Engineer: The target is an Sm domain-containing protein from Thermoactinomyces.

Target sequence: MNREQDQILSQLKEKGDTVKIYLVNGYQYQGKVNDFDKYTLSIEVDGEMFVISKKMVSTIEMSKPPEMF

Starting binder: GEKLREKYIPIFDFETDEIVESLSVIISEKGLEKVRKVIEKYIKSKNPEEIAEKVKETLKKAKNVVIISSKYGSFEIEKELN

Structure prediction before any mutation:
Amino acid sequence: MNREQDQILSQLKEKGDTVKIYLVNGYQYQGKVNDFDKYTLSIEVDGEMFVISKKMVSTIEMSKPPEMF
Amino acid sequence: GEKLREKYIPIFDFETDEIVESLSVIISEKGLEKVRKVIEKYIKSKNPEEIAEKVKETLKKAKNVVIISSKYGSFEIEKELN
Repeated sequence: MNREQDQILSQLKEKGDTVKIYLVNGYQYQGKVNDFDKYTLSIEVDGEMFVISKKMVSTIEMSKPPEMF
Repeated sequence: GEKLREKYIPIFDFETDEIVESLSVIISEKGLEKVRKVIEKYIKSKNPEEIAEKVKETLKKAKNVVIISSKYGSFEIEKELN
């Protein structure tokens, strides 16, 4: 069960804040979380949409902790 | 004075997607950039506990940083003297 990650992603999608996502392969995306499902998330970076496997996500840099905690 | 901002940095286990460590900090842009470089340096090891350890070490050395660490509801506040 990965409820904590989904709670974070839900808040990021709702608030629309720009975040930085670090992937385990060394790639980074800085943009706004657009949507997510069981296996993936999408992030909009400078008008382009990227789809990322959730298992690739190592670290997120965001402005505030999720309010639901 | 240098601008400080509040940041939250969850670090996930790549196999379970569970939070291994999460850090709430009030930090300068210079301090944040040092944290970003540490993340970049250790991220390919695919060892989230090591990433968390190195980020915490970096934050403890930084001046003008207040660390609030929360893992499963725990809080830890550190204040560095100048």

Analyst: All structures and outcomes here are computed predictions, judged at the binding interface, rather than measurements.

Engineer: The first trial is I43M, in the binder's first helix. What happens?

Analyst: Predicted binding is reduced. I43 rests against target Y22, L23 and S58, while methionine keeps Y22 but trades the others for G26. A branched side chain may fit this patch better than a long, flexible one. The starting design remains the incumbent.

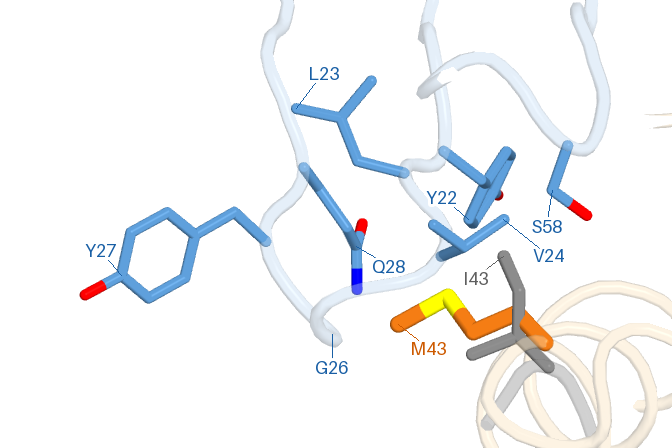
I43M near target Y22, L23, G26 and S58, with the old side chain gray, the new one orange and target residues blue. Throughout, dashed lines are the polar contacts of just the one model drawn; the text follows the consensus of the predictions, so the two can differ.

Engineer: What about D17Q, in a binder loop?

Analyst: That is expected to help, and it becomes the incumbent. Aspartate only grazes target N2, Q5, K54 and K55, whereas glutamine settles against Q5 and K54. Its extra reach probably explains the gain, which comes even though binder E18 now lies near the similarly charged target E4.

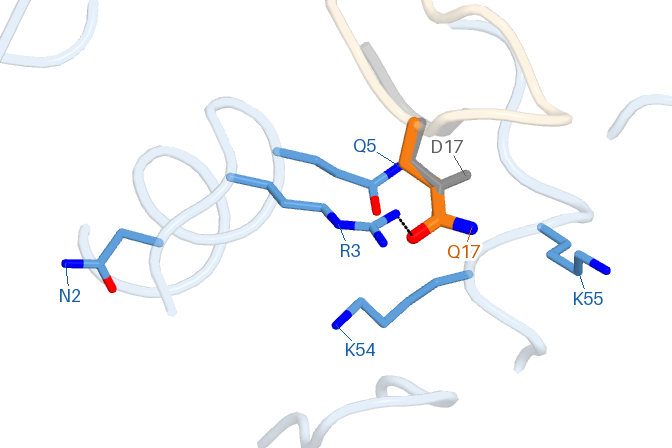
D17Q with target N2, R3, Q5, K54 and K55.

Engineer: How does L32Y/R36K/E40H/K44S fare, all along the first helix?

Analyst: Predicted binding is greatly reduced, so the incumbent stays. In the incumbent, L32 touches target E61, R36 forms a salt bridge with it, E40 hydrogen-bonds to Q28, and K44 lies against N25 and G26. The variant cannot be placed reliably, and no single change can be blamed.

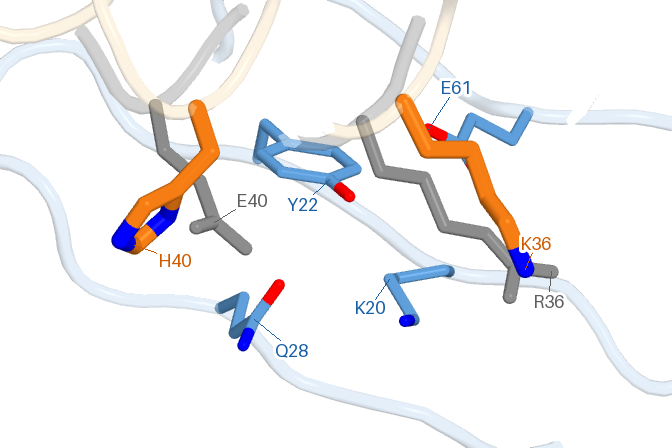
R36K and E40H with target K20, Y22, Q28 and E61.

Engineer: And I11Q/E40Y, in the first strand and first helix?

Analyst: The pair is expected to hurt badly and is dropped. Binder I11 only brushes target S58 and T59, while E40 hydrogen-bonds to Q28. Losing that bond could matter, as could making a hydrophobic strand position polar, but the variant's placement is too uncertain to tell.

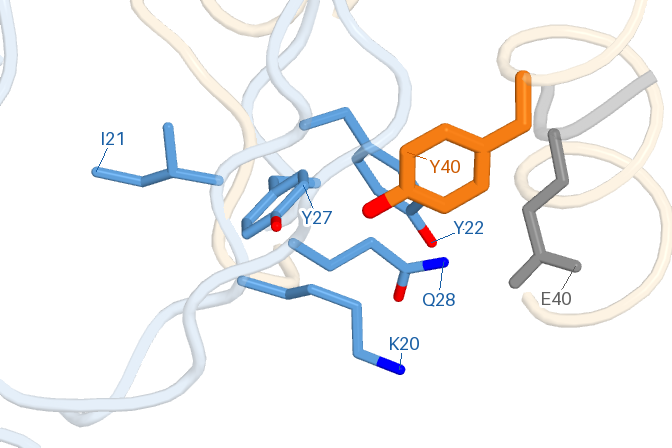
E40Y, overlaid on the earlier design's pose, with target K20, Y22 and Q28.

Engineer: Next is P10F/I11N/Q17F/I39F.

Analyst: Predicted binding is sharply reduced, with no dependable binding arrangement, and the incumbent stands. Binder P10 sits against target I8 and I60, Q17 against Q5 and K54, and I39 against Y22 and T59. Phenylalanines may crowd those sites, though I11N could also contribute.

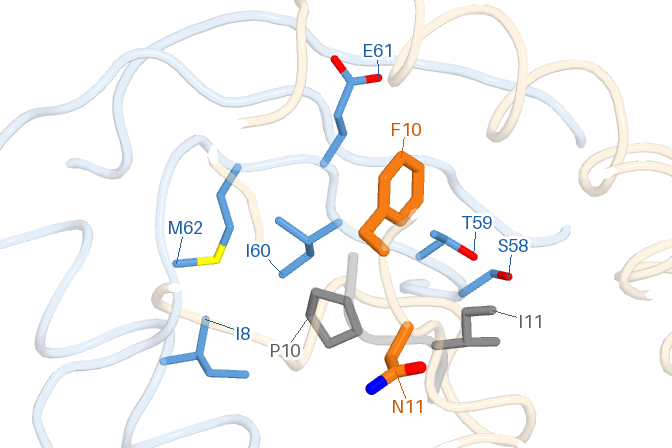
P10F and I11N, overlaid on the earlier design's pose, with target I8, S58, T59 and I60.

Engineer: What does the loop change T16V do?

Analyst: It is expected to hurt severely and is discarded. Binder T16 has a backbone hydrogen bond with target R3, while the valine variant finds no convincing position. Valine is similar in shape but lacks the hydroxyl, which may support the loop's conformation. The contacts alone don't explain so large an effect.

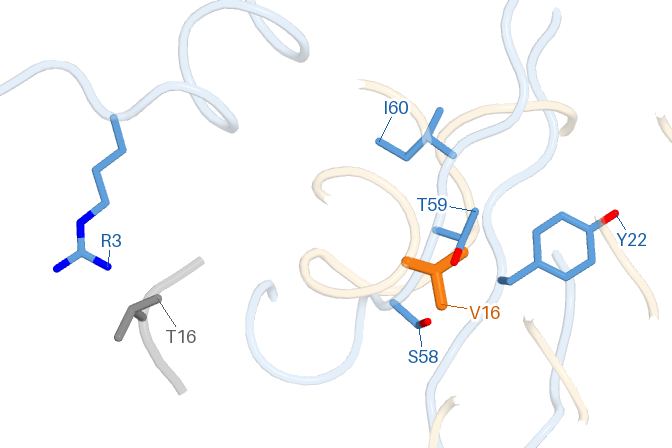
T16V, overlaid on the earlier design's pose, with target R3, Y22 and S58.

Engineer: How about P10F/I11F/F12H/I43L?

Analyst: Again predicted binding is greatly reduced, and nothing is kept. Binder P10 and F12 pair through their backbones with target I60 and S58, and F12 nestles among Q5, I8, V57 and I60. A more polar histidine may suit that largely hydrophobic patch poorly. Without a trustworthy pose, its effect can't be separated from the other changes.

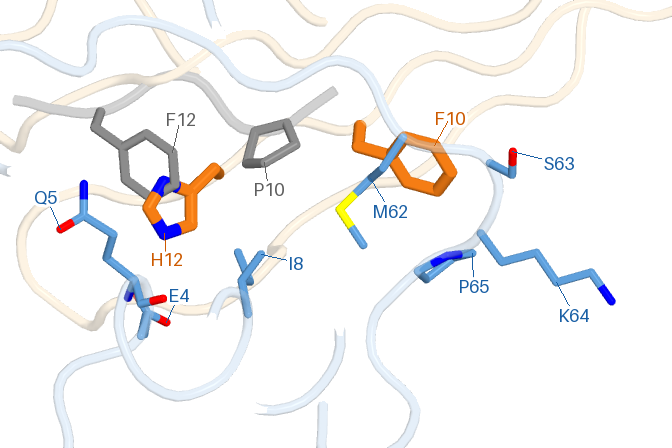
F12H and P10F, overlaid on the earlier design's pose, with target Q5, I8 and M62.

Engineer: Then K44Q/K46Y, in the first helix and the following loop?

Analyst: Predicted binding is essentially unchanged, so the incumbent holds. Glutamine keeps the lysine's contact with target N25 and G26 and adds a hydrogen bond to the N25 backbone. Tyrosine leans on target V24 as K46 does. An exposed hydrogen bond may earn little, because water offers the same.

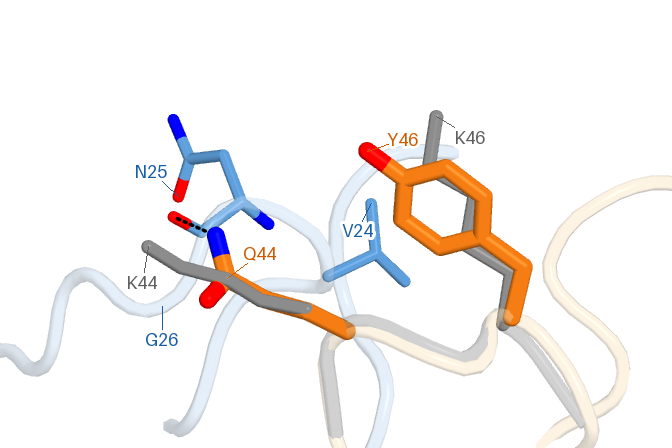
K44Q and K46Y with target V24, N25 and G26.

Engineer: What if the charge is reversed with K44E?

Analyst: That leaves predicted binding about level, and it isn't adopted. Glutamate still lies against target N25 and G26, suggesting that charge matters little here. Elsewhere, binder P10 gains target M62, while I43 loses Y22 and L23.

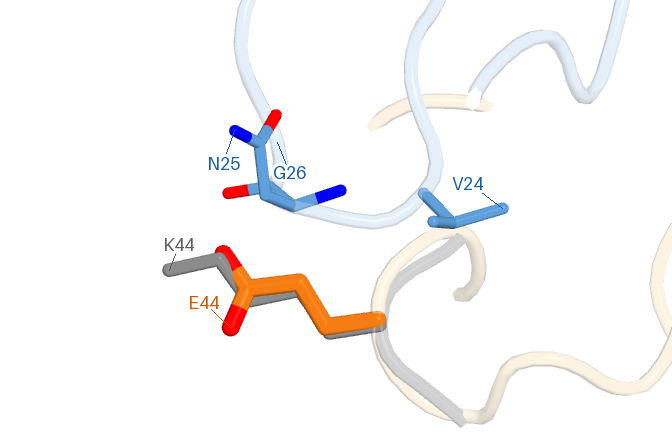
K44E with target V24, N25 and G26.

Engineer: What comes of P10A/I43V?

Analyst: Predicted binding is improved, making this the incumbent. A10 keeps the backbone bond to target I60 but gives up proline's packing on I8 and I60. V43 retains S58 without Y22 or L23, and binder L32 leaves target E61. These losses don't explain a gain. Alanine may let the strand pair more comfortably, since proline restricts the backbone and lacks an amide hydrogen, but neither change is tested alone.

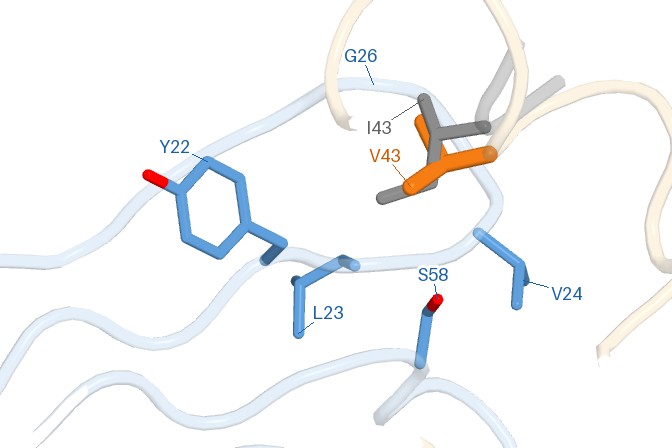
I43V with target Y22, L23, V24 and S58.

Engineer: Next comes F14P/S22L/I51V/I77V.

Analyst: This set is expected to help and is carried forward. Loop residue P14 rests on target V24, which phenylalanine only skims. In the second strand, S22 has no lasting contact, but leucine reaches target P66, M68 and F69. V51 stays marginal and V77 stays off the interface. Binder K7 and Y8 also engage target S63, and E18 touches E4. Covering the target's hydrophobic tail is a plausible benefit, although the credit belongs to the set.

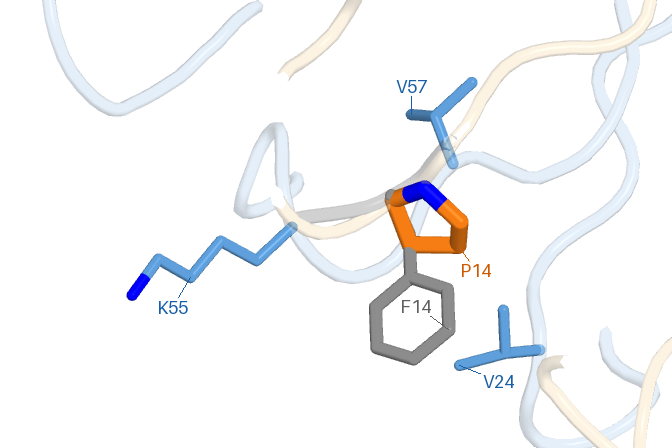
F14P with target V24, K55 and V57.

Engineer: And I19T, in a binder loop?

Analyst: Predicted binding is roughly unchanged, so I19 stays. Isoleucine has a backbone hydrogen bond with target E4 and packs against E4 and M68, while threonine offers only hydrogen bonding to E4. Binder Q17 loses its bonds to target R3 and Q5, but K71 bonds to the M68 backbone and Y72 meets E4. The gains and losses may cancel.

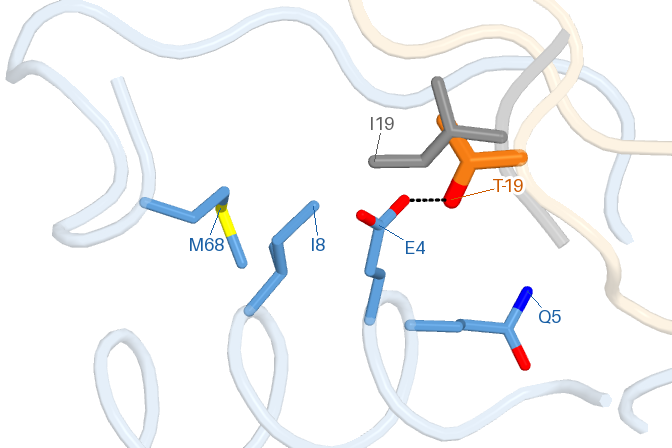
I19T with target E4, Q5, I8 and M68.

Engineer: What about R36K/V51T, one in each helix?

Analyst: Together they are expected to hurt, and the incumbent remains. Lysine loses the arginine's salt bridge to target E61 yet stays near the positive K20, apparently keeping the repulsion without the attraction. T51 also loses valine's faint contact with target S58 and T59, so the blame may be shared.

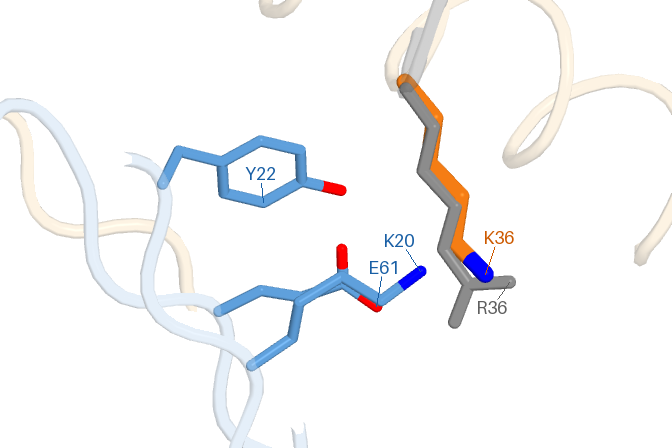
R36K with target K20, Y22 and E61.

Engineer: How does Y8W/A10K/F12V/I19L do?

Analyst: Predicted binding is much reduced, and the set is rejected. The first strand keeps its backbone bonds, but W8 loses target S63, and V12 shifts from Q5, I8 and I60 to V57 and S58. K10 reaches the vacated patch, bringing a charge near hydrophobic residues. L19 loses its hold on target E4 and M68, and binder Q17 loses its bonds to R3 and Q5. Strand pairing seems insufficient without suitable side chains around it.

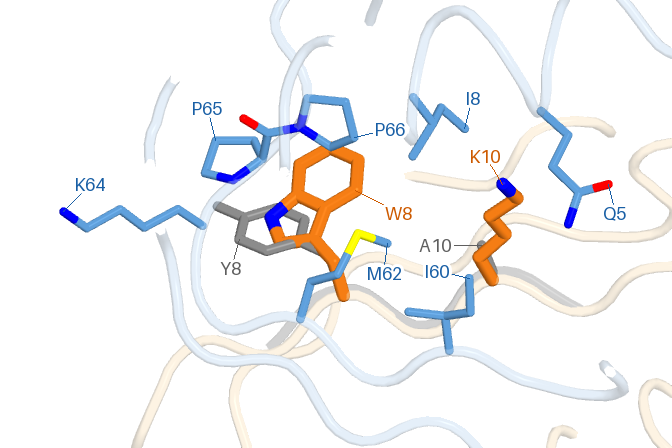
Y8W and A10K with target Q5, I8, I60, M62 and P66.

Engineer: What does R36Y do on its own?

Analyst: It is expected to hurt, so arginine stays. Tyrosine touches and hydrogen-bonds to target E61 and removes the like-charge pairing with K20, while binder K7 also packs against E61. Even so, a neutral hydrogen bond appears a poor substitute for the salt bridge, which lysine also fails to keep.

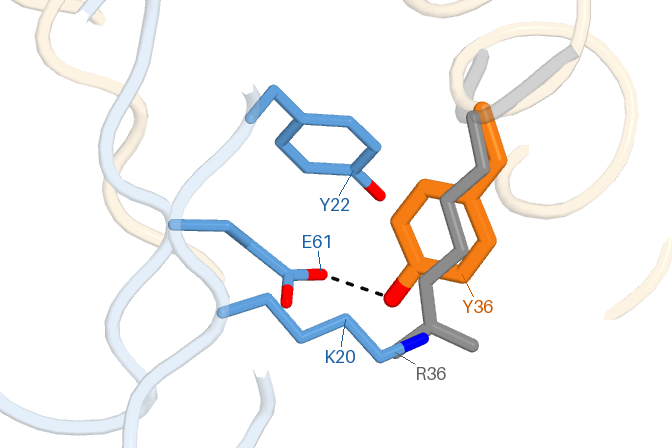
R36Y with target K20, Y22 and E61.

Engineer: And I39F alone, in the first helix?

Analyst: Predicted binding is reduced, and I39 is retained. Both side chains meet target Y22 and T59, but with phenylalanine, binder E40 loses Y22 and V43 loses L23 and V24. The larger ring probably pushes its neighbors away from the target.

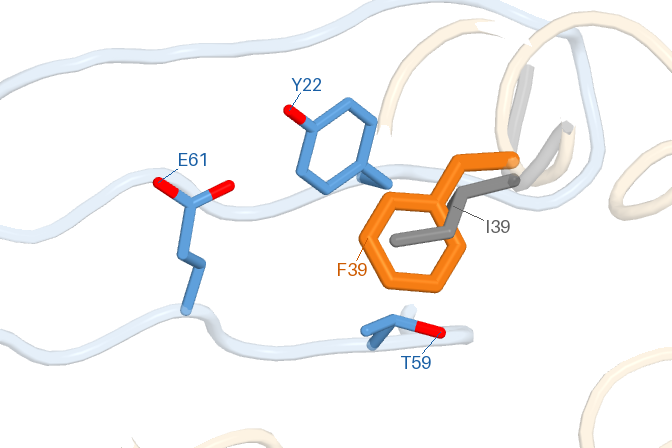
I39F with target Y22, T59 and E61.

Engineer: What happens with the loop changes P14D/Q17A?

Analyst: They are expected to hurt greatly and are not kept. In the incumbent, P14 covers target V24, while Q17 hydrogen-bonds to R3, pairs its backbone with Q5 and touches K54. The variant has no credible pose. A charge beside V24, a looser loop or the loss of glutamine's reach could each contribute.

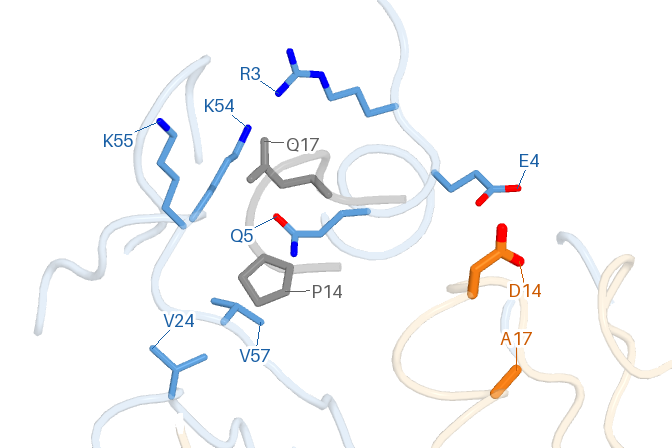
Q17A and P14D, overlaid on the earlier design's pose, with target R3, Q5, V24 and K54.

Engineer: How about I9S/V43N/S69Y/K71R?

Analyst: Predicted binding is strongly reduced, leaving the incumbent in place. N43 exchanges valine's packing on target L23, V24 and S58 for a hydrogen bond to the L23 backbone. S9 remains peripheral, Y69 loses serine's light touch on target F69, and R71 preserves the salt bridge to E4. Binder R36 gains target Y22, but K7 loses its bridge to E61 and K44 loses N25. The lost packing and bridge are plausible causes, though no change is isolated.

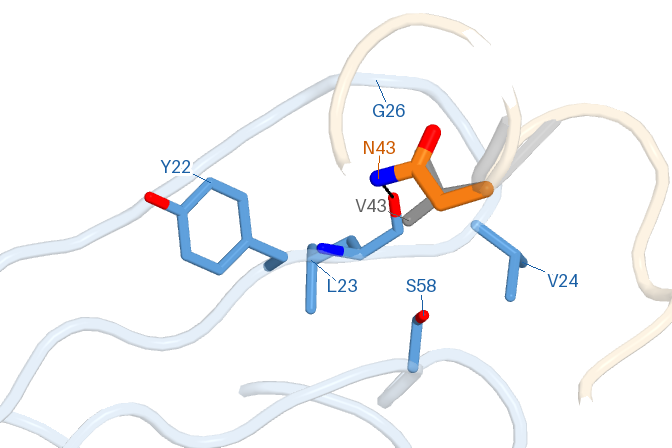
V43N with target Y22, L23, V24 and S58.

Engineer: Which design is best overall?

Analyst: The one carrying P10A/F14P/Q17 in place of D17, along with S22L/I43V/I51V/I77V. Its predicted binding is greatly improved over the start, and its interface is modelled with confidence.

Final binder: GEKLREKYIAIFDPETQEIVELLSVIISEKGLEKVRKVIEKYVKSKNPEEVAEKVKETLKKAKNVVIISSKYGSFEVEKELN

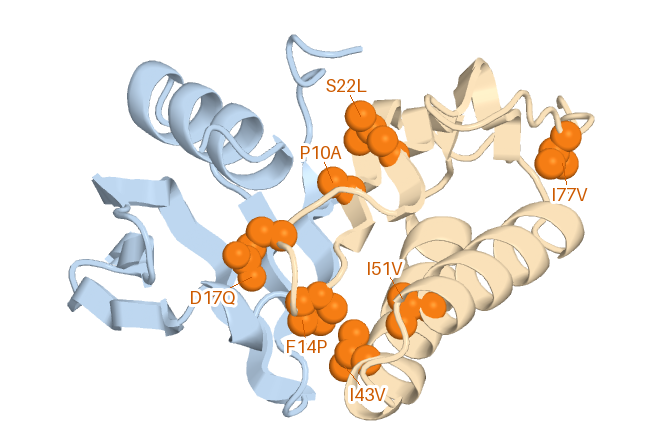
The final complex, with the target pale blue, the binder pale orange and side chains that differ from the start as orange spheres.

Engineer: What does this target want from a binder?

Analyst: The predictions favor a strand whose positions 8, 10 and 12 pair with the backbone of target M62, I60 and S58. The best design supports it with Y8 along target M62 to P66, a small A10, and an aromatic F12 against I8 and I60. Nearby, the favored loop has P14 on target V24, threonine at 16, and glutamine at 17 reaching R3 and Q5. Binder L22 adds hydrophobic cover for target P66, M68 and F69, though the evidence for positions 10, 14 and 22 comes from combined changes.

On the helix, the predictions favor arginine at 36, joining binder K7 in bridging to target E61, with E40 bonded to Q28. They prefer compact, branched hydrophobic residues at 39 and 43, against target Y22 and T59 and against L23, V24 and S58 respectively. Binder positions 19, 44 and 46 tolerate some variation. They disfavor phenylalanine at 39, methionine at 43, valine at 16 and giving up the salt bridge at 36. Less certainly, they also disfavor shrinking F12 or putting polar side chains against the target's hydrophobic patches.